# Reading a minibinder interface on the toxin RelE

The target is the bacterial addiction module toxin RelE.

Target sequence: MQRQWKVLLYETEAHECPVRSFLAKLDNREHAKTAAWIALLKEHGINLHRPFADLLEEGIHELRMKITGDQIRILYFFCYRDYIILTHSFLKTTDKVPGKEITRAKHYRADFLRRYGENSIRRLGNDII

Starting minibinder sequence: MSEEEKKREEEREKLEKTMSGFIRATSRLLNKVLDNPNLSIEEKKDAVAARADIAADVFEIVEETTNDVEMVEKFKKINEKEAKKLEKKLKKLM

A model of the two together, with the target as the first chain:
Amino acid sequence: MQRQWKVLLYETEAHECPVRSFLAKLDNREHAKTAAWIALLKEHGINLHRPFADLLEEGIHELRMKITGDQIRILYFFCYRDYIILTHSFLKTTDKVPGKEITRAKHYRADFLRRYGENSIRRLGNDII
Amino acid sequence: MSEEEKKREEEREKLEKTMSGFIRATSRLLNKVLDNPNLSIEEKKDAVAARADIAADVFEIVEETTNDVEMVEKFKKINEKEAKKLEKKLKKLM
């Protein structure tokens, strides 16, 4: 039986959304491509593997995508059985995901989980797919 | 079957499932977009074009990952079929 994943974007307490801010810099076609990559992640969840996704460390995962030849990463984590939380995105210019980006994702995860438990997360109506 | 062959077969099976999922997920997404009355025809055109672009990128990645040409051609044909359905639906809105 296929699990139905719910994809949410992380927001700071100040209601800043790193993924949305990144997407706002994209034109309509690039934005639509990103939505298609996120749809792939939603379809597979934990079963999305290389070459499209990978576990970086300590539950922080990367979604690998190309937008106009650029290597883009969205970092994400799983919680509460069926949620995928997208923390932020960045342009990958080196062979390895920079440690600072992984640390940033862990910080966002800690903030998200501090503010939302399993019951309260259901009140968020921002599943983007 | 050697341990190496077993691992390669598992990786191929994962890739096949991912390709099937890609086609299903993007077809589902595009149908929602095309059915959304709050989106402009230009936004819908851009979405259909974006799916074509990402499919090309996905197949490029897949071709670099595997030498199973028969599998790749199978999914290219399936994707072309879905792309034609989406294009027909878009044209009816225009």

Every structure and outcome described here is a prediction model's view of the interface, and none comes from a laboratory measurement.

## Helix 2 beside the target's W37

The first variant is V58→W, on the binder's helix 2, where valine rests against the target's W37 and F52. Predicted binding is weaker, so the starting design remains the reference, meaning the best design so far. The variant cannot be placed reliably on the target, which leaves no new contacts to interpret. Tryptophan is probably too bulky for the space beside these aromatic rings.

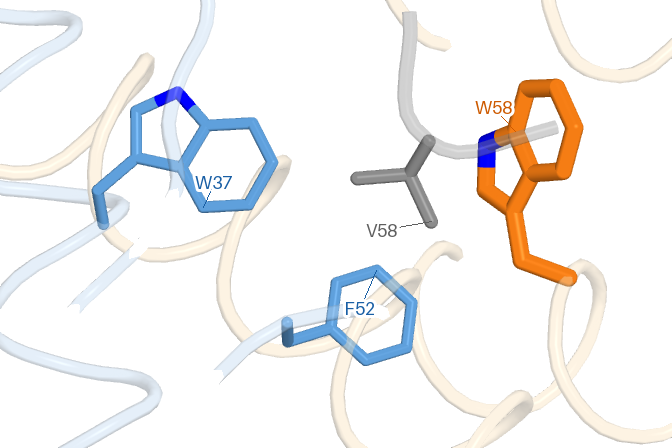
V58→W is overlaid on the starting design's pose, with the old side chain in gray, the new one in orange and the target's W37 and F52 in blue. Only one of the repeated predictions is pictured each time, with dashes for its possible hydrogen bonds; the text follows the consensus of the predictions, so the two can differ.

Next door, D57→E lengthens an aspartate that forms a salt bridge with the target's K33. This variant is predicted to bind more strongly and becomes the reference. The glutamate only grazes the target's K33, W37 and K66, and the binder's E60 loses its salt bridge to K66. Longer reach may suit the position, but the contacts do not explain the gain.

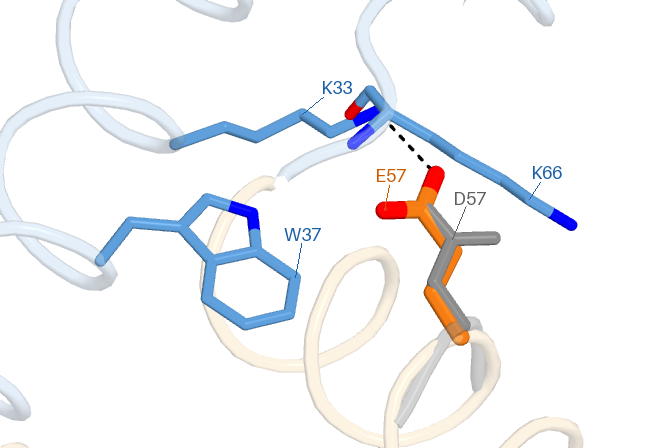
D57→E is shown with the target's K33, W37 and K66.

## Helix 1 near the target's H49, and helix 3

On helix 1, K14→N replaces a lysine that lies against H49 in a target loop. Predicted binding is about the same, and the lysine stays. Asparagine also touches H49, which suggests that this contact needs neither a long side chain nor a positive charge.

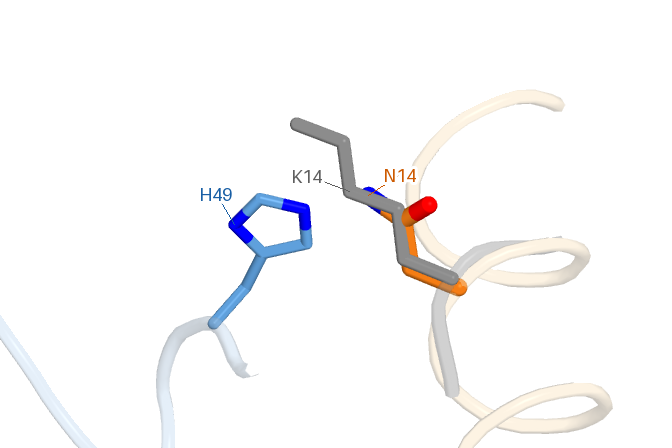
K14→N is shown beside the target's H49.

A83→S adds a hydroxyl group on helix 3, at an alanine with no persistent target contact. It leaves predicted binding essentially unchanged and is not kept. Serine does not engage the target either, the likely reason it matters so little.

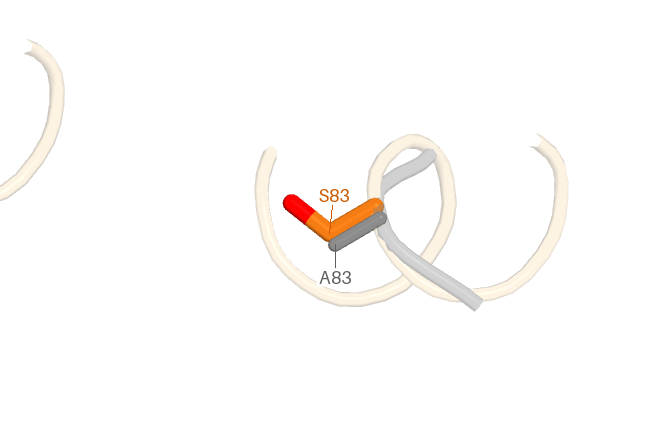
A83→S is shown with no target residue close enough to draw.

## The middle of the interface and its neighboring loop

I54→V removes one carbon from a helix 2 side chain that touches the target's W37 in the reference. Predicted binding becomes much stronger, and D57→E + I54→V is the new reference. Valine nestles against the target's K33, A36 and W37. Elsewhere, the binder's T26 now meets the target's A36 and its V62 meets the target's F52, although its D46 leaves the target's N28. A plausible reading is that isoleucine holds the surfaces slightly apart, while valine, also hydrophobic and branched, lets both binder helices settle against the target.

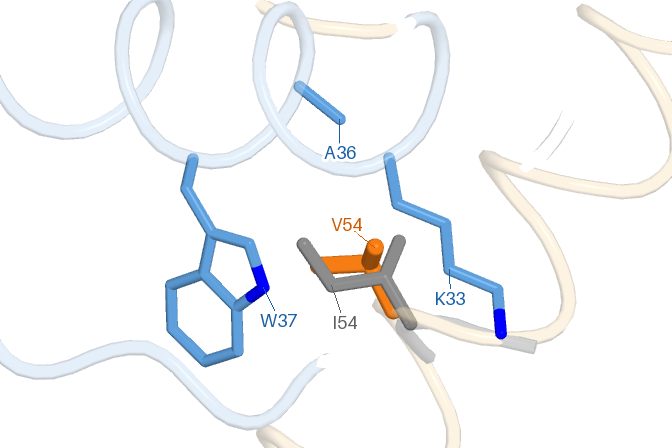
I54→V is shown with the target's K33, A36 and W37.

G21→K puts a long, positive side chain on helix 1, where glycine just brushes the target's E43 and H44. The result is much weaker predicted binding, so glycine stays. Lysine presses against both residues without forming a salt bridge to E43. The binder's T18 gains contact with the target's L40 and H44, and its D46 with the target's N28. Meanwhile, binder D53 loses a salt bridge to target K33, and binder E57 stops resting against target K66. These scattered changes suggest that making room for the side chain shifts the whole binder.

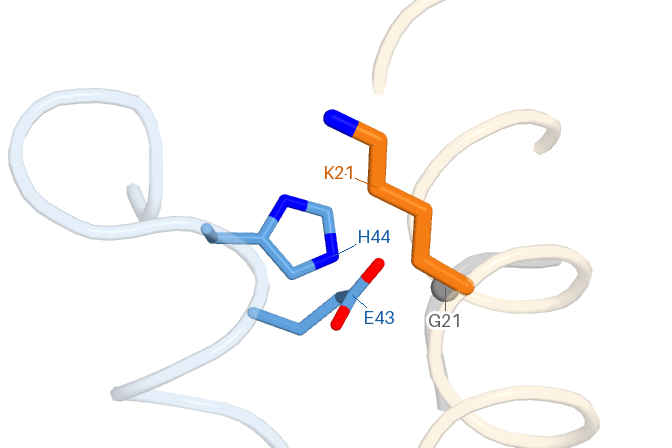
G21→K is shown with the target's E43 and H44.

Back on helix 2, I61→K replaces an isoleucine lying against the target's loop residues P51 and F52. Predicted binding hardly moves, and the reference stands. Lysine keeps those contacts and adds the target's W37, probably because its hydrocarbon stem can stand in for isoleucine. The binder's D46 and A50 pick up the target's N28 and R29, respectively, and its E57 hydrogen-bonds to the backbone of target K66. Binder V62 leaves F52, and binder D53 loses its bridge to target K33, so losing that bridge need not be costly.

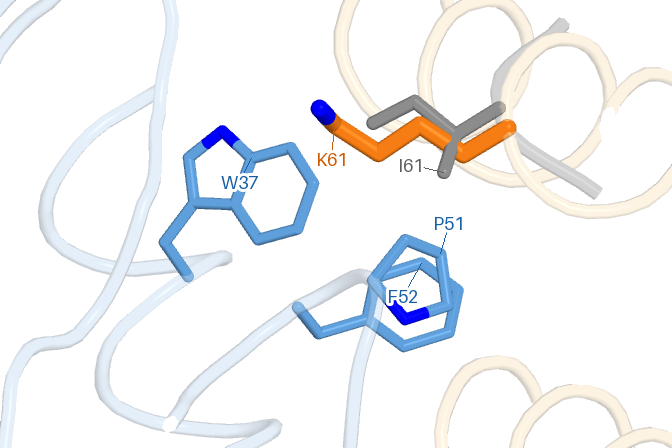
I61→K is shown with the target's W37, P51 and F52.

G21→Q places an uncharged side chain at the glycine that skims the target's E43 and H44. Predicted binding is much weaker, and the variant is set aside. Glutamine contacts both residues and hydrogen-bonds to H44, while the binder's T18 and D46 gain the target's H44 and N28, respectively. Binder E57 takes over the bridge to target K33 from binder D53 and stops lying against target K66, and binder V62 leaves target F52. Since lysine and glutamine both fare badly, size is a likelier cause than charge. A new hydrogen bond does not guarantee a better fit.

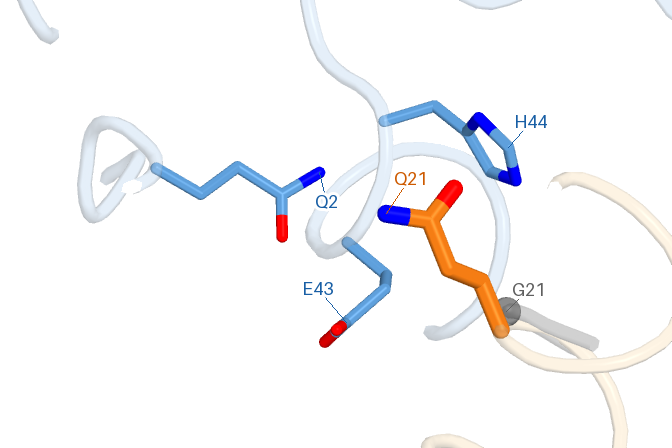
G21→Q is shown with the target's Q2, E43 and H44.

## Around the target's R29 and along helix 1

A49→E introduces a negative charge on helix 2, where alanine touches the target's R29. There is no clear change in predicted binding, so alanine is retained. Glutamate keeps the contact and adds a salt bridge to R29, and binder D46 gains target N28. The bridge may only repay the cost of drawing charged groups out of water.

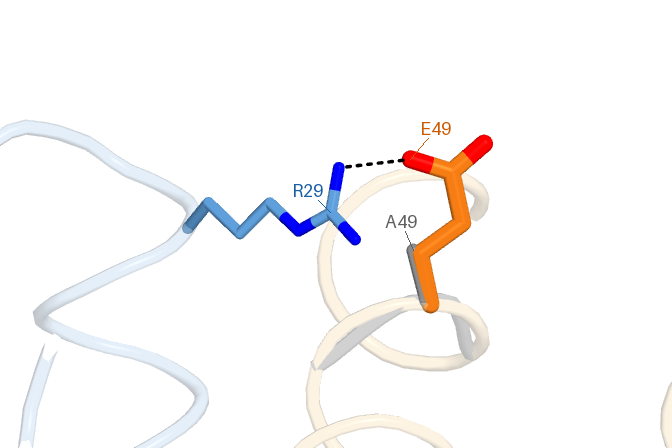
A49→E is shown beside the target's R29.

N31→L swaps a polar residue for a hydrophobic one at a helix 1 position with no lasting hold on the target. Predicted binding stays level, and the reference is unchanged. Leucine finds no regular partner either, though binder D46 again meets target N28. That contact appears in both neutral and weaker variants, so it seems a poor guide to outcome.

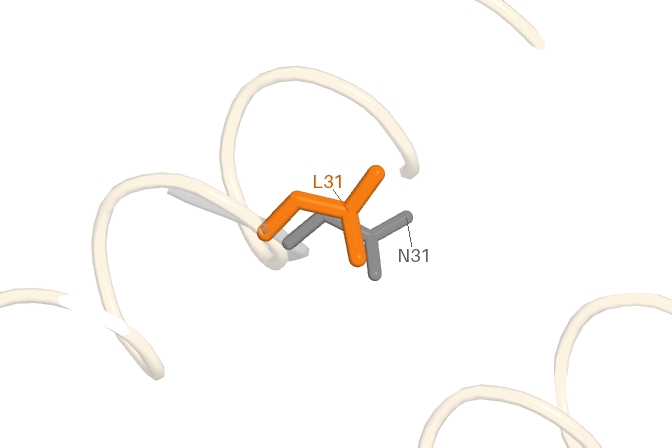
N31→L is shown with no target residue near enough to include.

R12→Q removes a positive charge from another helix 1 position that lacks a consistent target contact. The variant is predicted to bind about as strongly as the reference and is not carried forward. Glutamine also stays clear of the target, suggesting that this charge contributes little to the interface.

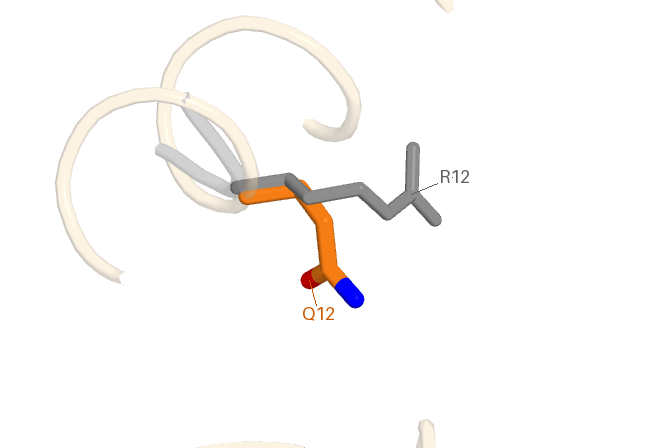
R12→Q is shown without target residues, as none lies close enough.

T18→I replaces a helix 1 threonine that sits against the target's F52. Predicted binding is comparable, and threonine stays. Isoleucine spreads across the target's L48, H49 and F52, while binder A49 loses touch with target R29. The gain at one end of the interface may be offset at the other.

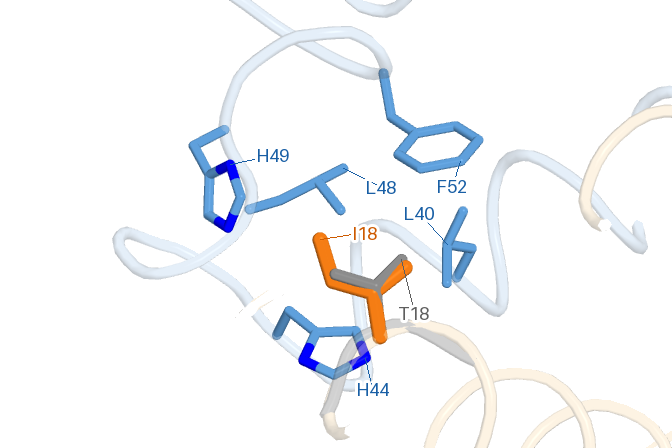
T18→I is shown with the target's L40, H44, L48, H49 and F52.

Beside it, K17→S shortens a residue linked to the target's H44 by a hydrogen bond involving the backbone. This makes little difference to predicted binding, and the reference holds. Serine has only a glancing contact with H44, while binder T18 gains target L40. The hydrogen bond appears dispensable, or the new contact makes up for it.

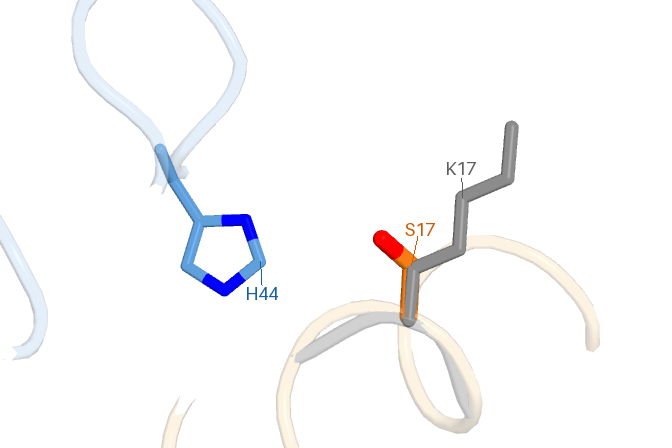
K17→S is shown beside the target's H44.

K14→N is now tried on the reference that carries V54, where the lysine still leans on the target's H49. Once more predicted binding is about the same, and the substitution is not kept. Asparagine maintains the H49 contact, and binder T18 picks up target L40. Agreement across both backgrounds supports the idea that this position is tolerant.

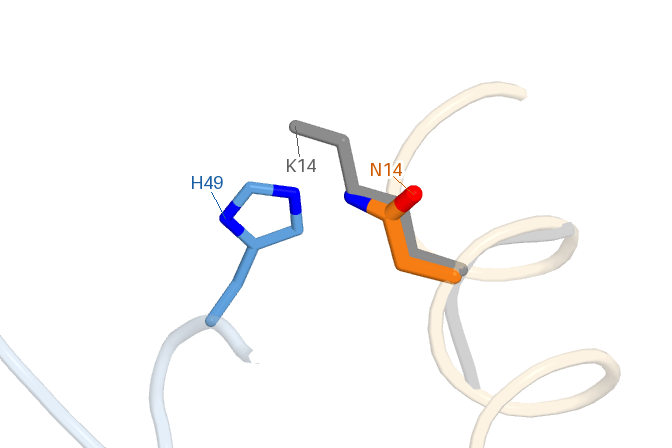
K14→N is shown in this background with the target's H49.

## Along helix 2, from the target's N28 to its K66

D46→Y puts an aromatic ring in place of an aspartate that touches the target's R29 in the reference. Predicted binding weakens, so aspartate remains. Tyrosine lies against the target's N28 instead, and binder A49 also loses R29. A small acidic residue probably suits the neighborhood of this arginine better, although the variant cannot separate lost charge from added bulk.

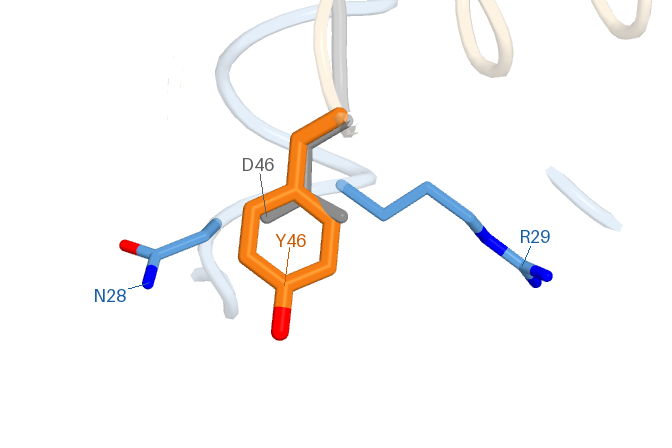
D46→Y is shown with the target's N28 and R29.

I61→Y changes the isoleucine that meets the target's P51 and F52. The variant has weaker predicted binding and is dropped. Tyrosine keeps those contacts and also reaches the target's W37 and K66. Binder E57 stops resting on K66 and bridges to target K33 in place of binder D53, while binder D46 gains target N28. Because flexible lysine is tolerated here, the likely problem is a broad, rigid ring crowding its neighbors.

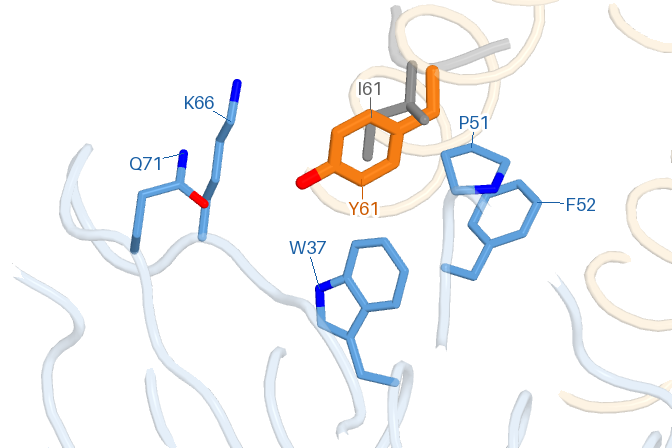
I61→Y is shown with the target's W37, P51, F52, K66 and Q71.

E57→Y replaces a glutamate that, in the current reference, lies along the target's W37 and K66 and forms a salt bridge with K66. Predicted binding holds steady, and glutamate is retained. Tyrosine keeps contact with both residues and trades the bridge for a hydrogen bond to the target's Q71. With glutamate ahead of aspartate earlier and level with tyrosine now, reach seems to matter more than charge.

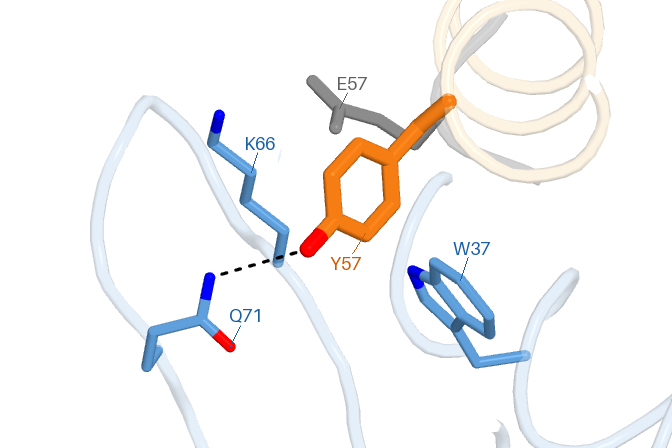
E57→Y is shown with the target's W37, K66 and Q71.

A49→I enlarges the alanine next to the target's R29. Predicted binding is neither clearly stronger nor weaker, and the reference stays. Isoleucine still touches R29, which gains a salt bridge to binder D46 and loses its bridge to binder D53. The flexible arginine can apparently adjust to alanine, glutamate or isoleucine at this position.

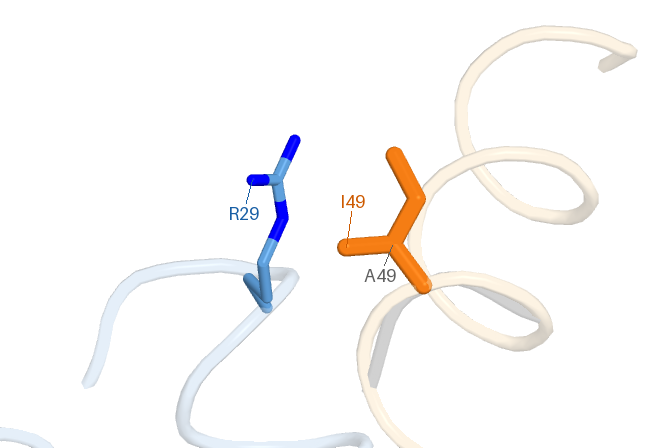
A49→I is shown beside the target's R29.

## The interface as a whole

The best design of the series is D57→E + I54→V. Its predicted binding is much stronger than that of the starting design, and its interface is modelled with confidence.

Final sequence: MSEEEKKREEEREKLEKTMSGFIRATSRLLNKVLDNPNLSIEEKKDAVAARADVAAEVFEIVEETTNDVEMVEKFKKINEKEAKKLEKKLKKLM

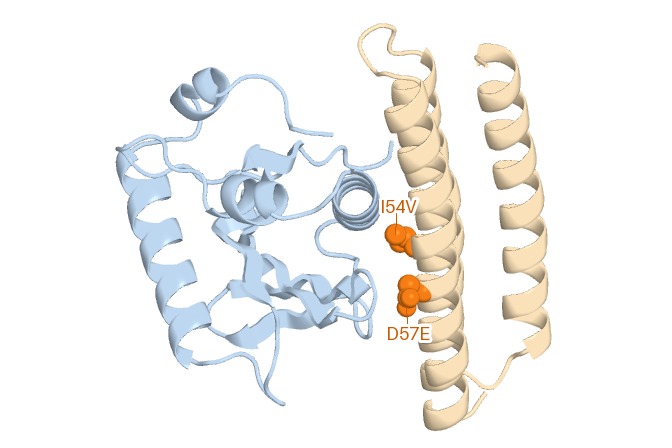
The whole complex is shown with the target in pale blue, the binder in pale orange and the side chains of D57→E + I54→V as orange spheres.

The predictions favor a close fit made with modest side chains. On binder helix 2, valine at 54 suits the target's K33, A36 and W37, and V58, I61 and V62 continue the hydrophobic surface toward the target's P51 and F52. Binder position 57 does well with a side chain long enough to reach the target's W37 and K66, either glutamate or tyrosine. On helix 1, glycine is favored at 21, opposite the target's E43 and H44. The binder's F22, A25, T26 and L29 cover the target helix from A35 to E43, though no variant tests them.

Charge pairing surrounds this core. The binder's R24 and R28 meet the target's E43, and its D53 meets the target's R29 and K33, also untested by substitution. Binder positions 12, 14, 17, 18, 31, 49 and 83 accept the substitutions tried without a clear predicted gain, as does 61 with lysine. The predictions argue most strongly against long side chains at 21, and also against isoleucine at 54, aspartate at 57, tryptophan at 58 and tyrosine at 46 or 61. On this surface, they appear to reward a binder that sits well as a whole more than one whose individual side chains touch more of the target.